The target is RNA pyrophosphohydrolase from Xanthomonas campestris pv. campestris: MIDPDGFRPNVGIVLMREDGQVFWARRVRRDGWQFPQGGMNTDETPVEAMYRELREETGLLPEHVELLGATPGWLRYRLPSRAVRRNERQVCIGQKQVWFLLQFTGQESHLKLDHTDSPEFDHWRWVDFWYPVEHVVMFKRGVYARALRHLAPLAQTVAGPAAVGVMPQRALEAWLPGSSAAGHDRPRKRPRKRGGVLPVRINND

The starting design is an 86-residue minibinder: SDDEALLEFVEAMREASRTDQSFQWLLQEPRLKAMLEELEEARDAAEIRAVFRRYSRRGGRSSLLALFFTASGDAELAERVAELIR

Modelled complex:
């Protein structure tokens, strides 16, 4: 379902080991590697959708993880123009997401990417906490950076600051629309209400 | 005192449950919701410690640290409170 502003509600999953590494998976299609994520059904809470997507995409059950945290509110990103289907009654222009940080407490033998009729992923590996921000498809890099920035302090209480590290400067510069443009001196300006500037997204206050 | 710190921290959790969207997302998880409901019945620091110890054994130390951090926004305080309930 698409909200009045054209955004589809969605959940994302950062599945982290106690050592700070995170689950990173390759889609069976040619979109490359990403975190587990998926749309919410009409009657689901975000947590219900998160556990459903966890099971569908990785085979993991709630007893294999501990919920550590979530992002505040919705994090929005727009689809690239080529992905927008303009000839539909409800045009989807983007996604709005709640991101969850889960600690992996199971065993790797519990990961079963091919247990459904329509697997989302065909390969997976553990990567450093910030690696995905530089390697996900370009139009998702902004929302990834924002999600991991919110979750990083919490991840640090589990894995320690050294294991989590800091967002690479190059990744931050790549996400900020116009931030590297001449004359844009953008001091960080939080908190601001709707319409405020986020470090990595203009359309998320 | 340590008891005052625990009581103050539980009140911070109660306030976060009403006002903090990240904490509200966390409380959609049934195990964490059940813990908060038990804390609402606790009358003193000893009862609060008993609730936290029960849930530490079920949900692990990481879940308690996440709740403490989310309620306080302070990792050092979260670790301190976790030590007080050991």
């Amino acid at each position: 379902m698409i909200d009045p502003d054209g955004f589809r509600p969605n959940v994302g999953i950062v599945l982290m080991r106690e050592d700070g590494q995170v689950f990173w998976a390759r889609r069976v299609r040619r979109d490359g590697w990403q975190f587990p994520q998926g749309g919410m059904n009409t009657d689901e809470t975000p947590v219900e959708a998160m556990y459903r997507e966890l099971r569908e995409e990785t085979g993991l059950l709630p007893e294999h993880v501990e919920l550590l945290g979530a992002t505040p509110g919705w994090l929005r990103y727009r689809l690239p123009s080529r992905a927008v289907r303009r000839n539909e009654r409800q045009v989807c222009i983007g996604q709005k997401q709640v991101w969850f940080l889960l600690q992996f407490t199971g065993q790797e033998s519990h990961l079963k990417l091919d247990h459904t009729d329509s697997p989302e992923f065909d390969h997976w590996r553990w990567v450093d906490f910030w690696y995905p921000v530089e390697h996900v498809v370009m139009f998702k890099r902004g929302v990834y950076a924002r999600a991991l920035r919110h979750l990083a302090p919490l991840a640090q209480t589990v894995a320690g600051p050294a294991a989590v590290g800091v967002m690479p400067q190059r990744a931050l510069e790549a996400w900020l629309p116009g931030s590297s443009a001449a004359g844009h001196d953008r001091p960080r300006k939080r908190p601001r209400k709707r319409g405020g500037v986020l470090p990595v997204r203009i359309n998320n206050d | 005192s340590d008891d005052e710190a625990l009581l103050e921290f539980v009140e911070a959790m109660r306030e976060a449950s009403r006002t903090d969207q990240s904490f509200q997302w966390l409380l959609q998880e049934p195990r964490l919701k059940a813990m908060l409901e038990e804390l609402e019945e606790a009358r003193d620091a000893a009862e609060i410690r008993a609730v936290f110890r029960r849930y530490s054994r079920r949900g692990g130390r990481s879940s308690l640290l996440a709740l403490f951090f989310t309620a306080s926004g302070d990792a050092e305080l979260a670790e301190r409170v976790a030590e007080l309930i050991r």

The site centers on the target's strand from Val65 to Ala70. Binder helix 2 and the following loop cover part of it, along with target Pro46, Val47, Tyr51 and Pro72. Binder helix 5 meets target Glu66, Leu68, Gln103 and a helix bearing Pro153, Leu154 and Thr157.

All structures and binding outcomes here are computed predictions, not measurements. Each step mutates the template, meaning the best binder so far.

## Step 1: positions 60 and 63

How does mutating glycine 60 to serine and serine 63 to glutamine alter the interaction?

The predicted interaction is greatly diminished, and the template stays. Binder Ser63 had a backbone hydrogen bond to target Glu66, which Gly60 only grazed. The mutant cannot be placed reliably, so its contacts offer no explanation.

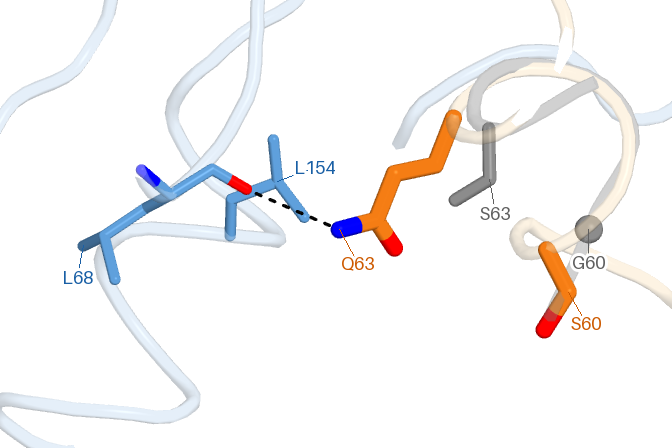
Glycine 60 to serine and serine 63 to glutamine near target Leu68 and Leu154 (blue), with the old binder overlaid on the new pose, old side chains gray and new ones orange. In every panel, a dashed line is a polar contact in that particular model; the text goes by what most predictions agree on, which may be fewer bonds.

## Step 2: positions 25 and 62

If the template acquires tryptophan 25 to leucine and serine 62 to arginine, which way does binding move?

Upward, by prediction, and both mutations are kept. Binder Leu25 retains tryptophan's packing against target Pro46 and Ala70 but loses its hydrogen bond to Thr71. Binder Arg62 trades serine's hydrogen bond to target Gln103 for salt bridges with Glu18 and Glu66. Charge pairing plausibly helps, though neither mutation is tested alone.

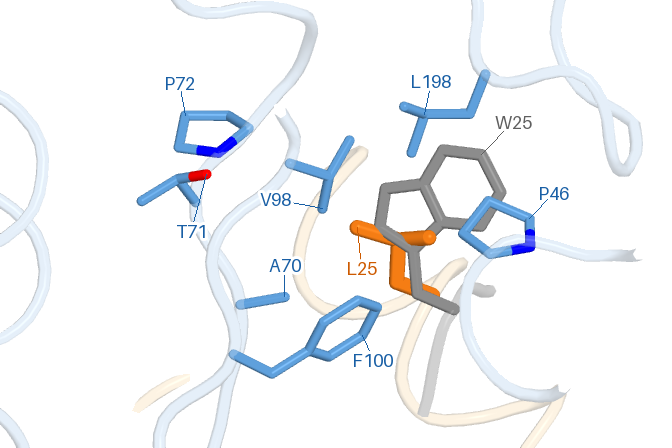
Tryptophan 25 to leucine, with target Pro46, Ala70, Thr71 and Val98.

## Step 3: positions 21, 77 and 79

Suppose glutamine 21 to glutamate, leucine 77 to threonine and glutamate 79 to histidine are introduced. What happens?

Predicted binding improves, making this the template. Binder His79 rests against target Thr157 and hydrogen-bonds to its backbone, where glutamate hardly reached. Binder Glu21 stays on target Pro72 and adds a bond to Gly73's backbone, while position 77 makes no lasting contact. Either new bond may contribute.

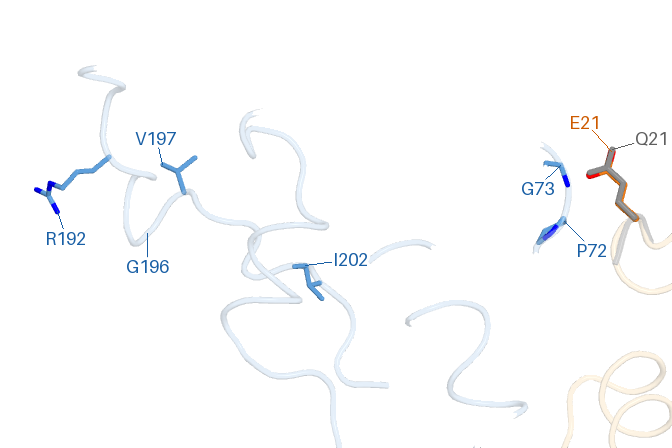
Glutamine 21 to glutamate, with target Pro72 and Gly73.

## Step 4: positions 9 and 59

What do phenylalanine 9 to isoleucine and glycine 59 to valine do to the interaction?

The modelled interaction is slightly enhanced, and both carry forward. Before and after, position 9 has no stable target contact and position 59 only brushes target Glu66. Binder Ser63 gains a hydrogen bond to target Leu67's backbone, so the benefit may be indirect.

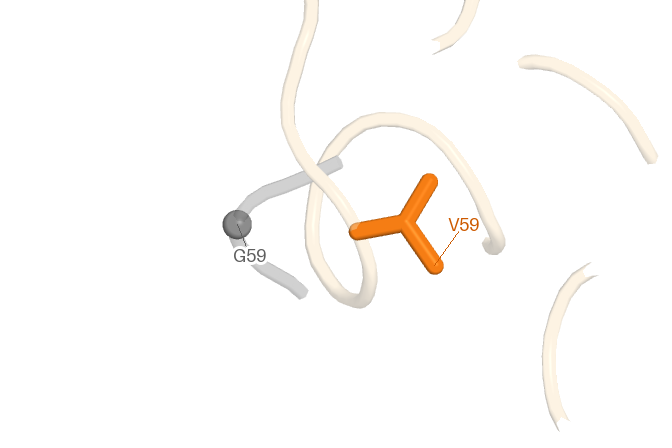
Glycine 59 to valine, with the old binder overlaid on the new pose and no target residue close enough to show.

## Step 5: positions 60 and 63

If this template takes on glycine 60 to serine and serine 63 to glutamine, where does binding go?

Slightly upward in the prediction, and the pair is kept. Binder Ser60 hydrogen-bonds to target Glu66, which glycine only grazed. Binder Gln63 packs against that glutamate, replacing a backbone bond, and still bonds to target Leu67's backbone. The same pair fares badly in step 1, so its effect appears to depend on the intervening mutations.

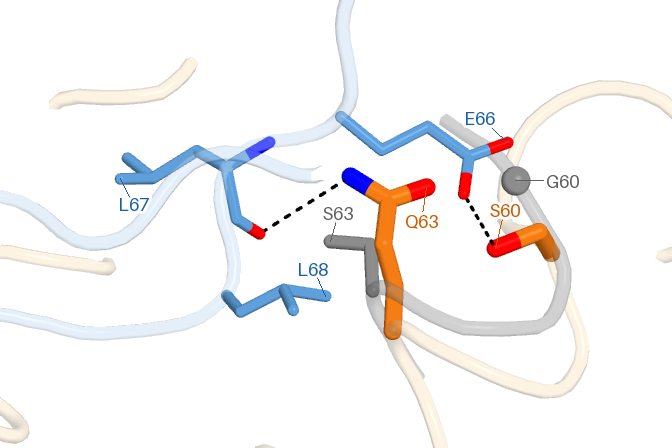
Glycine 60 to serine and serine 63 to glutamine, with target Glu66, Leu67 and Leu68.

## Step 6: positions 7, 37 and 75

Suppose the binder receives leucine 7 to glutamate, glutamate 37 to arginine and alanine 75 to proline. What follows?

Little change in binding is predicted, so the template stands. Positions 7 and 37 remain without steady target contacts, and binder Pro75 lies against target Thr157 as alanine did.

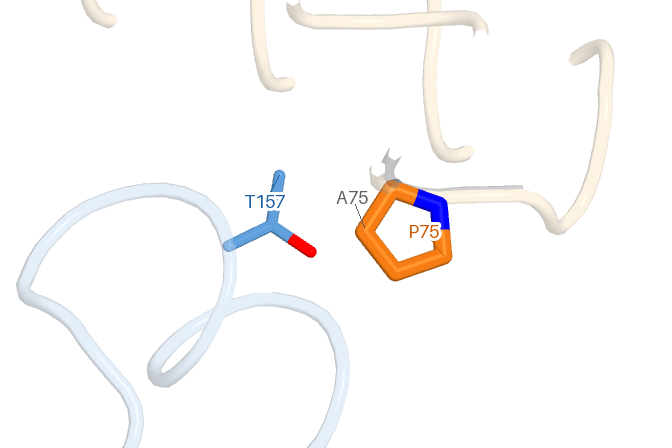
Alanine 75 to proline, with target Thr157.

## Step 7: positions 29 and 79

How do glutamate 29 to glutamine and histidine 79 to serine affect the interaction?

The computed interaction is sharply diminished, and neither is kept. Binder Gln29 loses glutamate's hydrogen bond to target Tyr51, bonding to Leu67's backbone instead. The short binder Ser79 scarcely reaches target Thr157, and binder Leu25 leaves target Pro46 and Ala70. Any of these losses could matter.

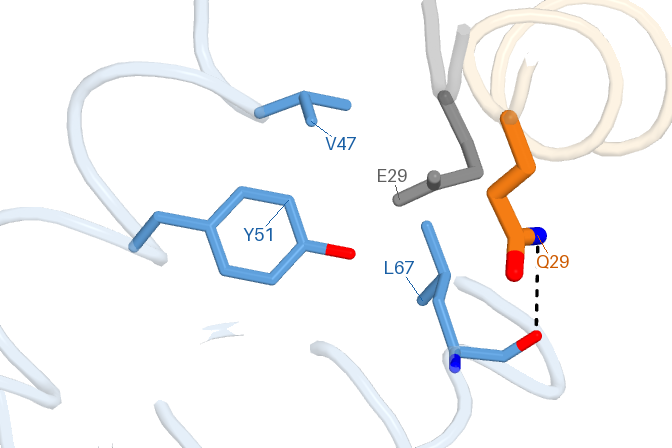
Glutamate 29 to glutamine, with target Val47, Tyr51 and Leu67.

## Step 8: positions 22 and 78

Given serine 22 to phenylalanine and alanine 78 to glutamine, which direction does binding take?

Steeply downward, by prediction, leaving the template unchanged. Binder Ser22 hydrogen-bonded to target Ala70's backbone, while binder Ala78 only skimmed target Thr157. No dependable pose emerges for the mutant. Phenylalanine lacks serine's hydroxyl and may crowd the strand, but that is an inference.

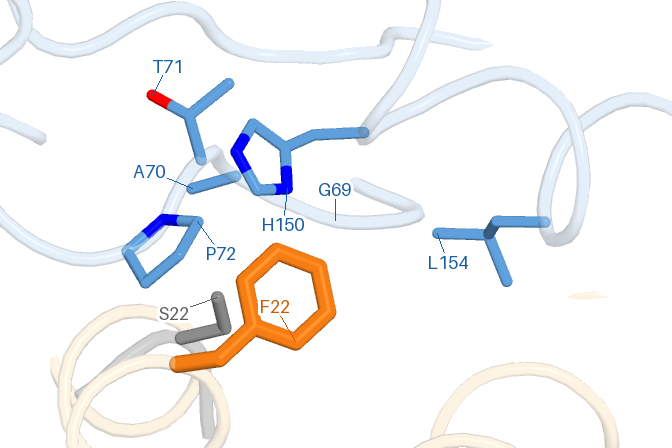
Serine 22 to phenylalanine, with target Gly69, Ala70, Thr71 and Pro72.

## Step 9: positions 26 and 29

Suppose leucine 26 to methionine and glutamate 29 to phenylalanine are made. What happens to binding?

It is predicted to weaken greatly, and both are dropped. Binder Met26 stays on target Gly69 but exchanges Leu67 for Leu68. Binder Phe29 cannot make glutamate's hydrogen bond to target Tyr51 and hardly contacts it. As in step 7, losing this bond is a plausible cause.

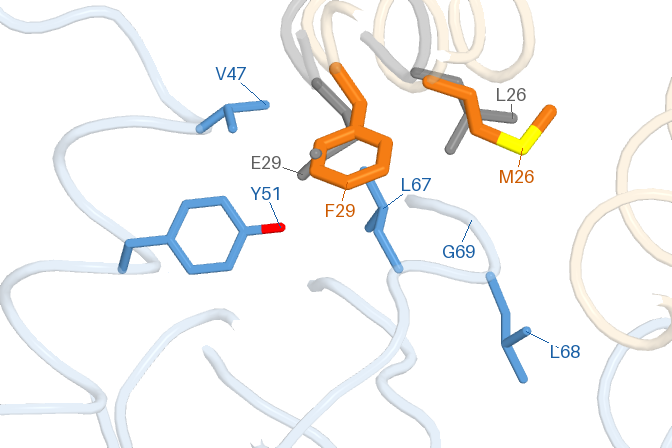
Leucine 26 to methionine and glutamate 29 to phenylalanine, with target Tyr51, Leu67, Leu68 and Gly69.

## Step 10: positions 66 and 75

How does the interaction respond to alanine 66 to isoleucine and alanine 75 to threonine?

It is much diminished in the prediction, so the template stays. Binder Ile66 reaches beyond target Leu68 to Leu154 and Val158, and binder Thr75 adds a hydrogen bond to target Thr157. However, the pose shifts, and binder Glu21, Ser22 and Leu25 lose their respective contacts with target Pro72, Ala70 and Pro46. The added bulk may lever helix 2 out of place.

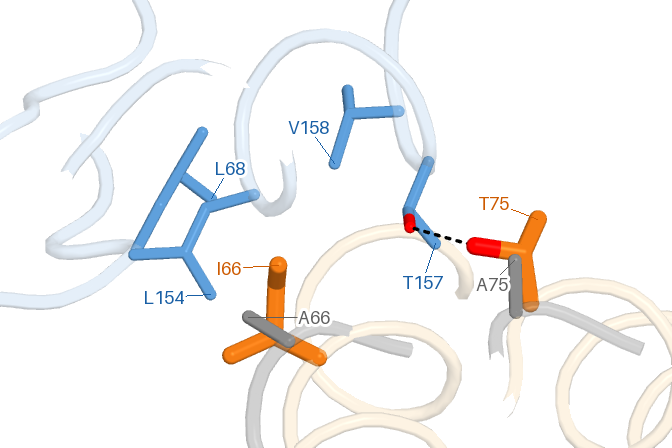
Alanine 66 to isoleucine and alanine 75 to threonine, with target Leu68, Leu154, Thr157 and Val158.

## Step 11: positions 28 and 69

If the template acquires glutamine 28 to tyrosine and phenylalanine 69 to methionine, which way does binding move?

Predicted binding stays about flat, and neither is adopted. Binder Tyr28 keeps the packing against target Thr45 and Val47 but loses the bond to Val47's backbone. Binder Met69, also hydrophobic, covers target Pro153, Leu154 and Thr157 as phenylalanine did.

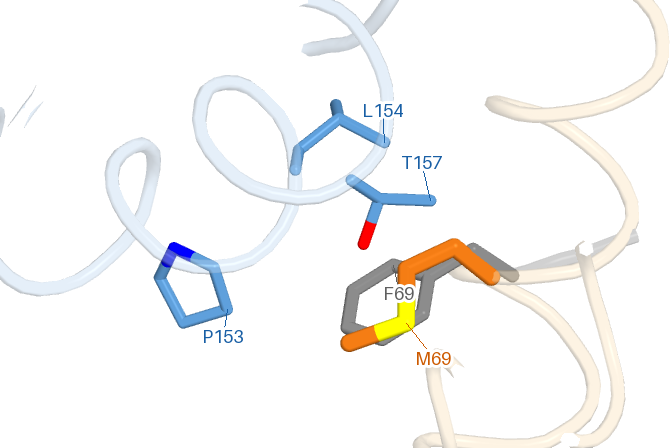
Phenylalanine 69 to methionine, with target Pro153, Leu154 and Thr157.

## Step 12: positions 75 and 79

Suppose alanine 75 to histidine and histidine 79 to tyrosine are introduced. What becomes of binding?

Little change is expected, and the template remains. Binder Tyr79 preserves histidine's packing and hydrogen bond at target Thr157. Binder His75 adds a bond to that threonine and contact with target Pro153, without evident benefit.

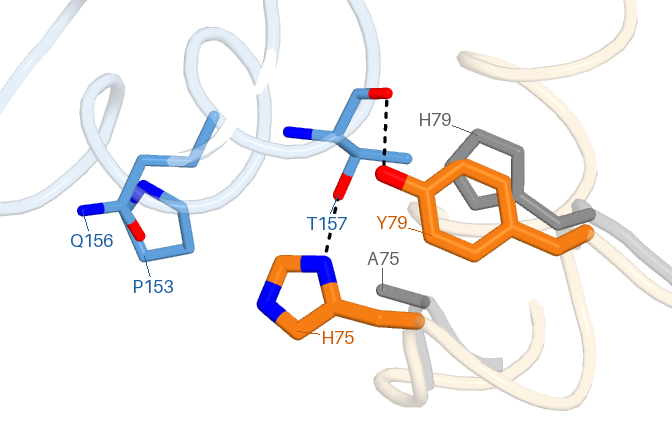
Alanine 75 to histidine and histidine 79 to tyrosine, with target Pro153, Gln156 and Thr157.

## Step 13: positions 21 and 63

How do glutamate 21 to threonine and glutamine 63 to aspartate alter the interaction?

The predicted interaction is greatly diminished, and both are discarded. Binder Glu21 lay on target Pro72, and binder Gln63 on target Glu66. Aspartate might repel that glutamate, but the mutant's placement is too uncertain to confirm this.

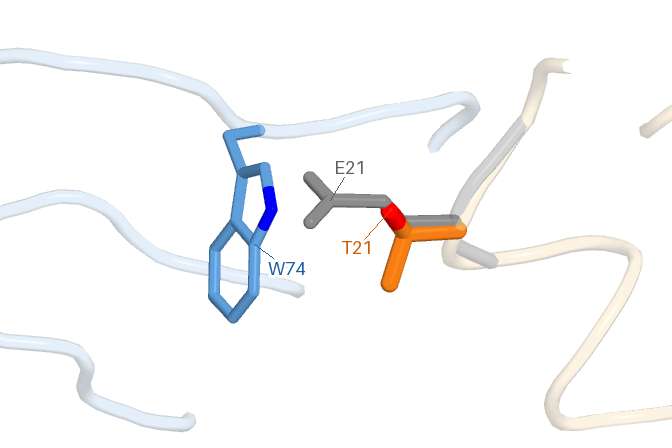
Glutamate 21 to threonine near target Trp74, with the old binder overlaid on the new pose.

## Step 14: positions 29 and 79

With glutamate 29 to aspartate and histidine 79 to arginine, where does binding head?

Essentially nowhere, by prediction, and the template holds. Binder Asp29 still hydrogen-bonds to target Tyr51 and packs against Leu67, suggesting that a shorter acid suffices. Binder Arg79 maintains the bond to target Thr157's backbone.

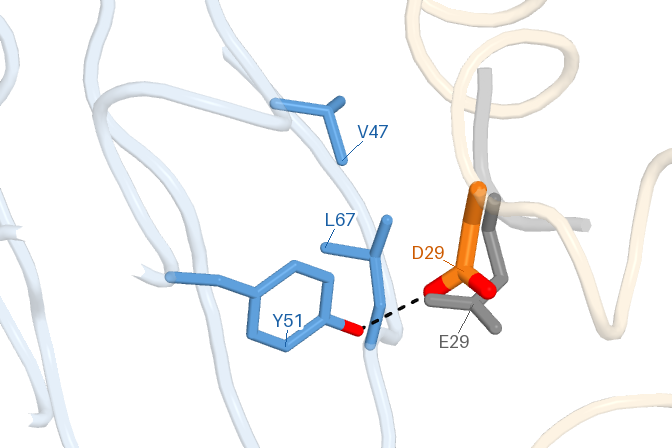
Glutamate 29 to aspartate, with target Val47, Tyr51 and Leu67.

## Step 15: positions 60, 62 and 75

Suppose serine 60 to glycine, arginine 62 to serine and alanine 75 to proline are combined. What happens?

Predicted binding weakens, and none is kept. Binder Gly60 loses the hydrogen bond to target Glu66, and binder Ser62 bonds to target Gln103 in place of the salt bridges to Glu18 and Glu66. Binder Pro75 only brushes target Thr157. Since proline is tolerated in step 6, the lost polar contacts are the likelier cause.

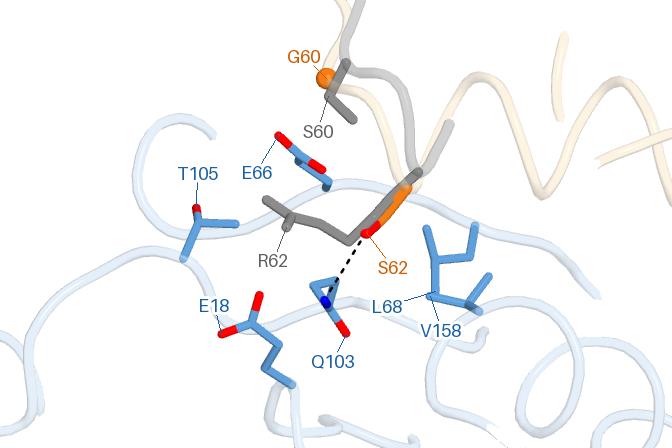
Arginine 62 to serine and serine 60 to glycine, with target Glu18, Glu66 and Gln103.

## What the target wants

The best design is the template from step 5, with a confidently modelled interface and far better predicted binding than the start: SDDEALLEIVEAMREASRTDESFQLLLQEPRLKAMLEELEEARDAAEIRAVFRRYSRRVSRRQLLALFFTASGDAETAHRVAELIR

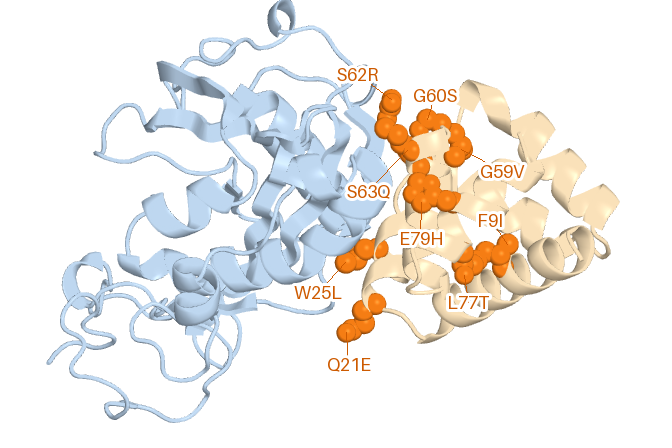
The final complex, with the target pale blue, the binder pale orange and side chains that differ from the start as orange spheres.

Because the mutations come in groups, preferences at single positions are inferences. Around binder helix 2, the predictions favor serine at 22 for target Ala70's backbone, leucines at 25 and 26 against target Pro46 and the strand, and glutamate or aspartate at 29 for target Tyr51.

At the target's acidic Glu18 and Glu66, they favor binder Arg62, supported in the later template by Ser60 and Gln63. Toward the target helix, they favor a small alanine at 66, phenylalanine or methionine at 69, and histidine, tyrosine or arginine at 79 to reach target Thr157's backbone.

The predictions argue against bulk at binder positions 22 and 66, an acid at 63, and removing the acid at 29. They do not reward extra contacts that come at the cost of helix 2's hold on the target.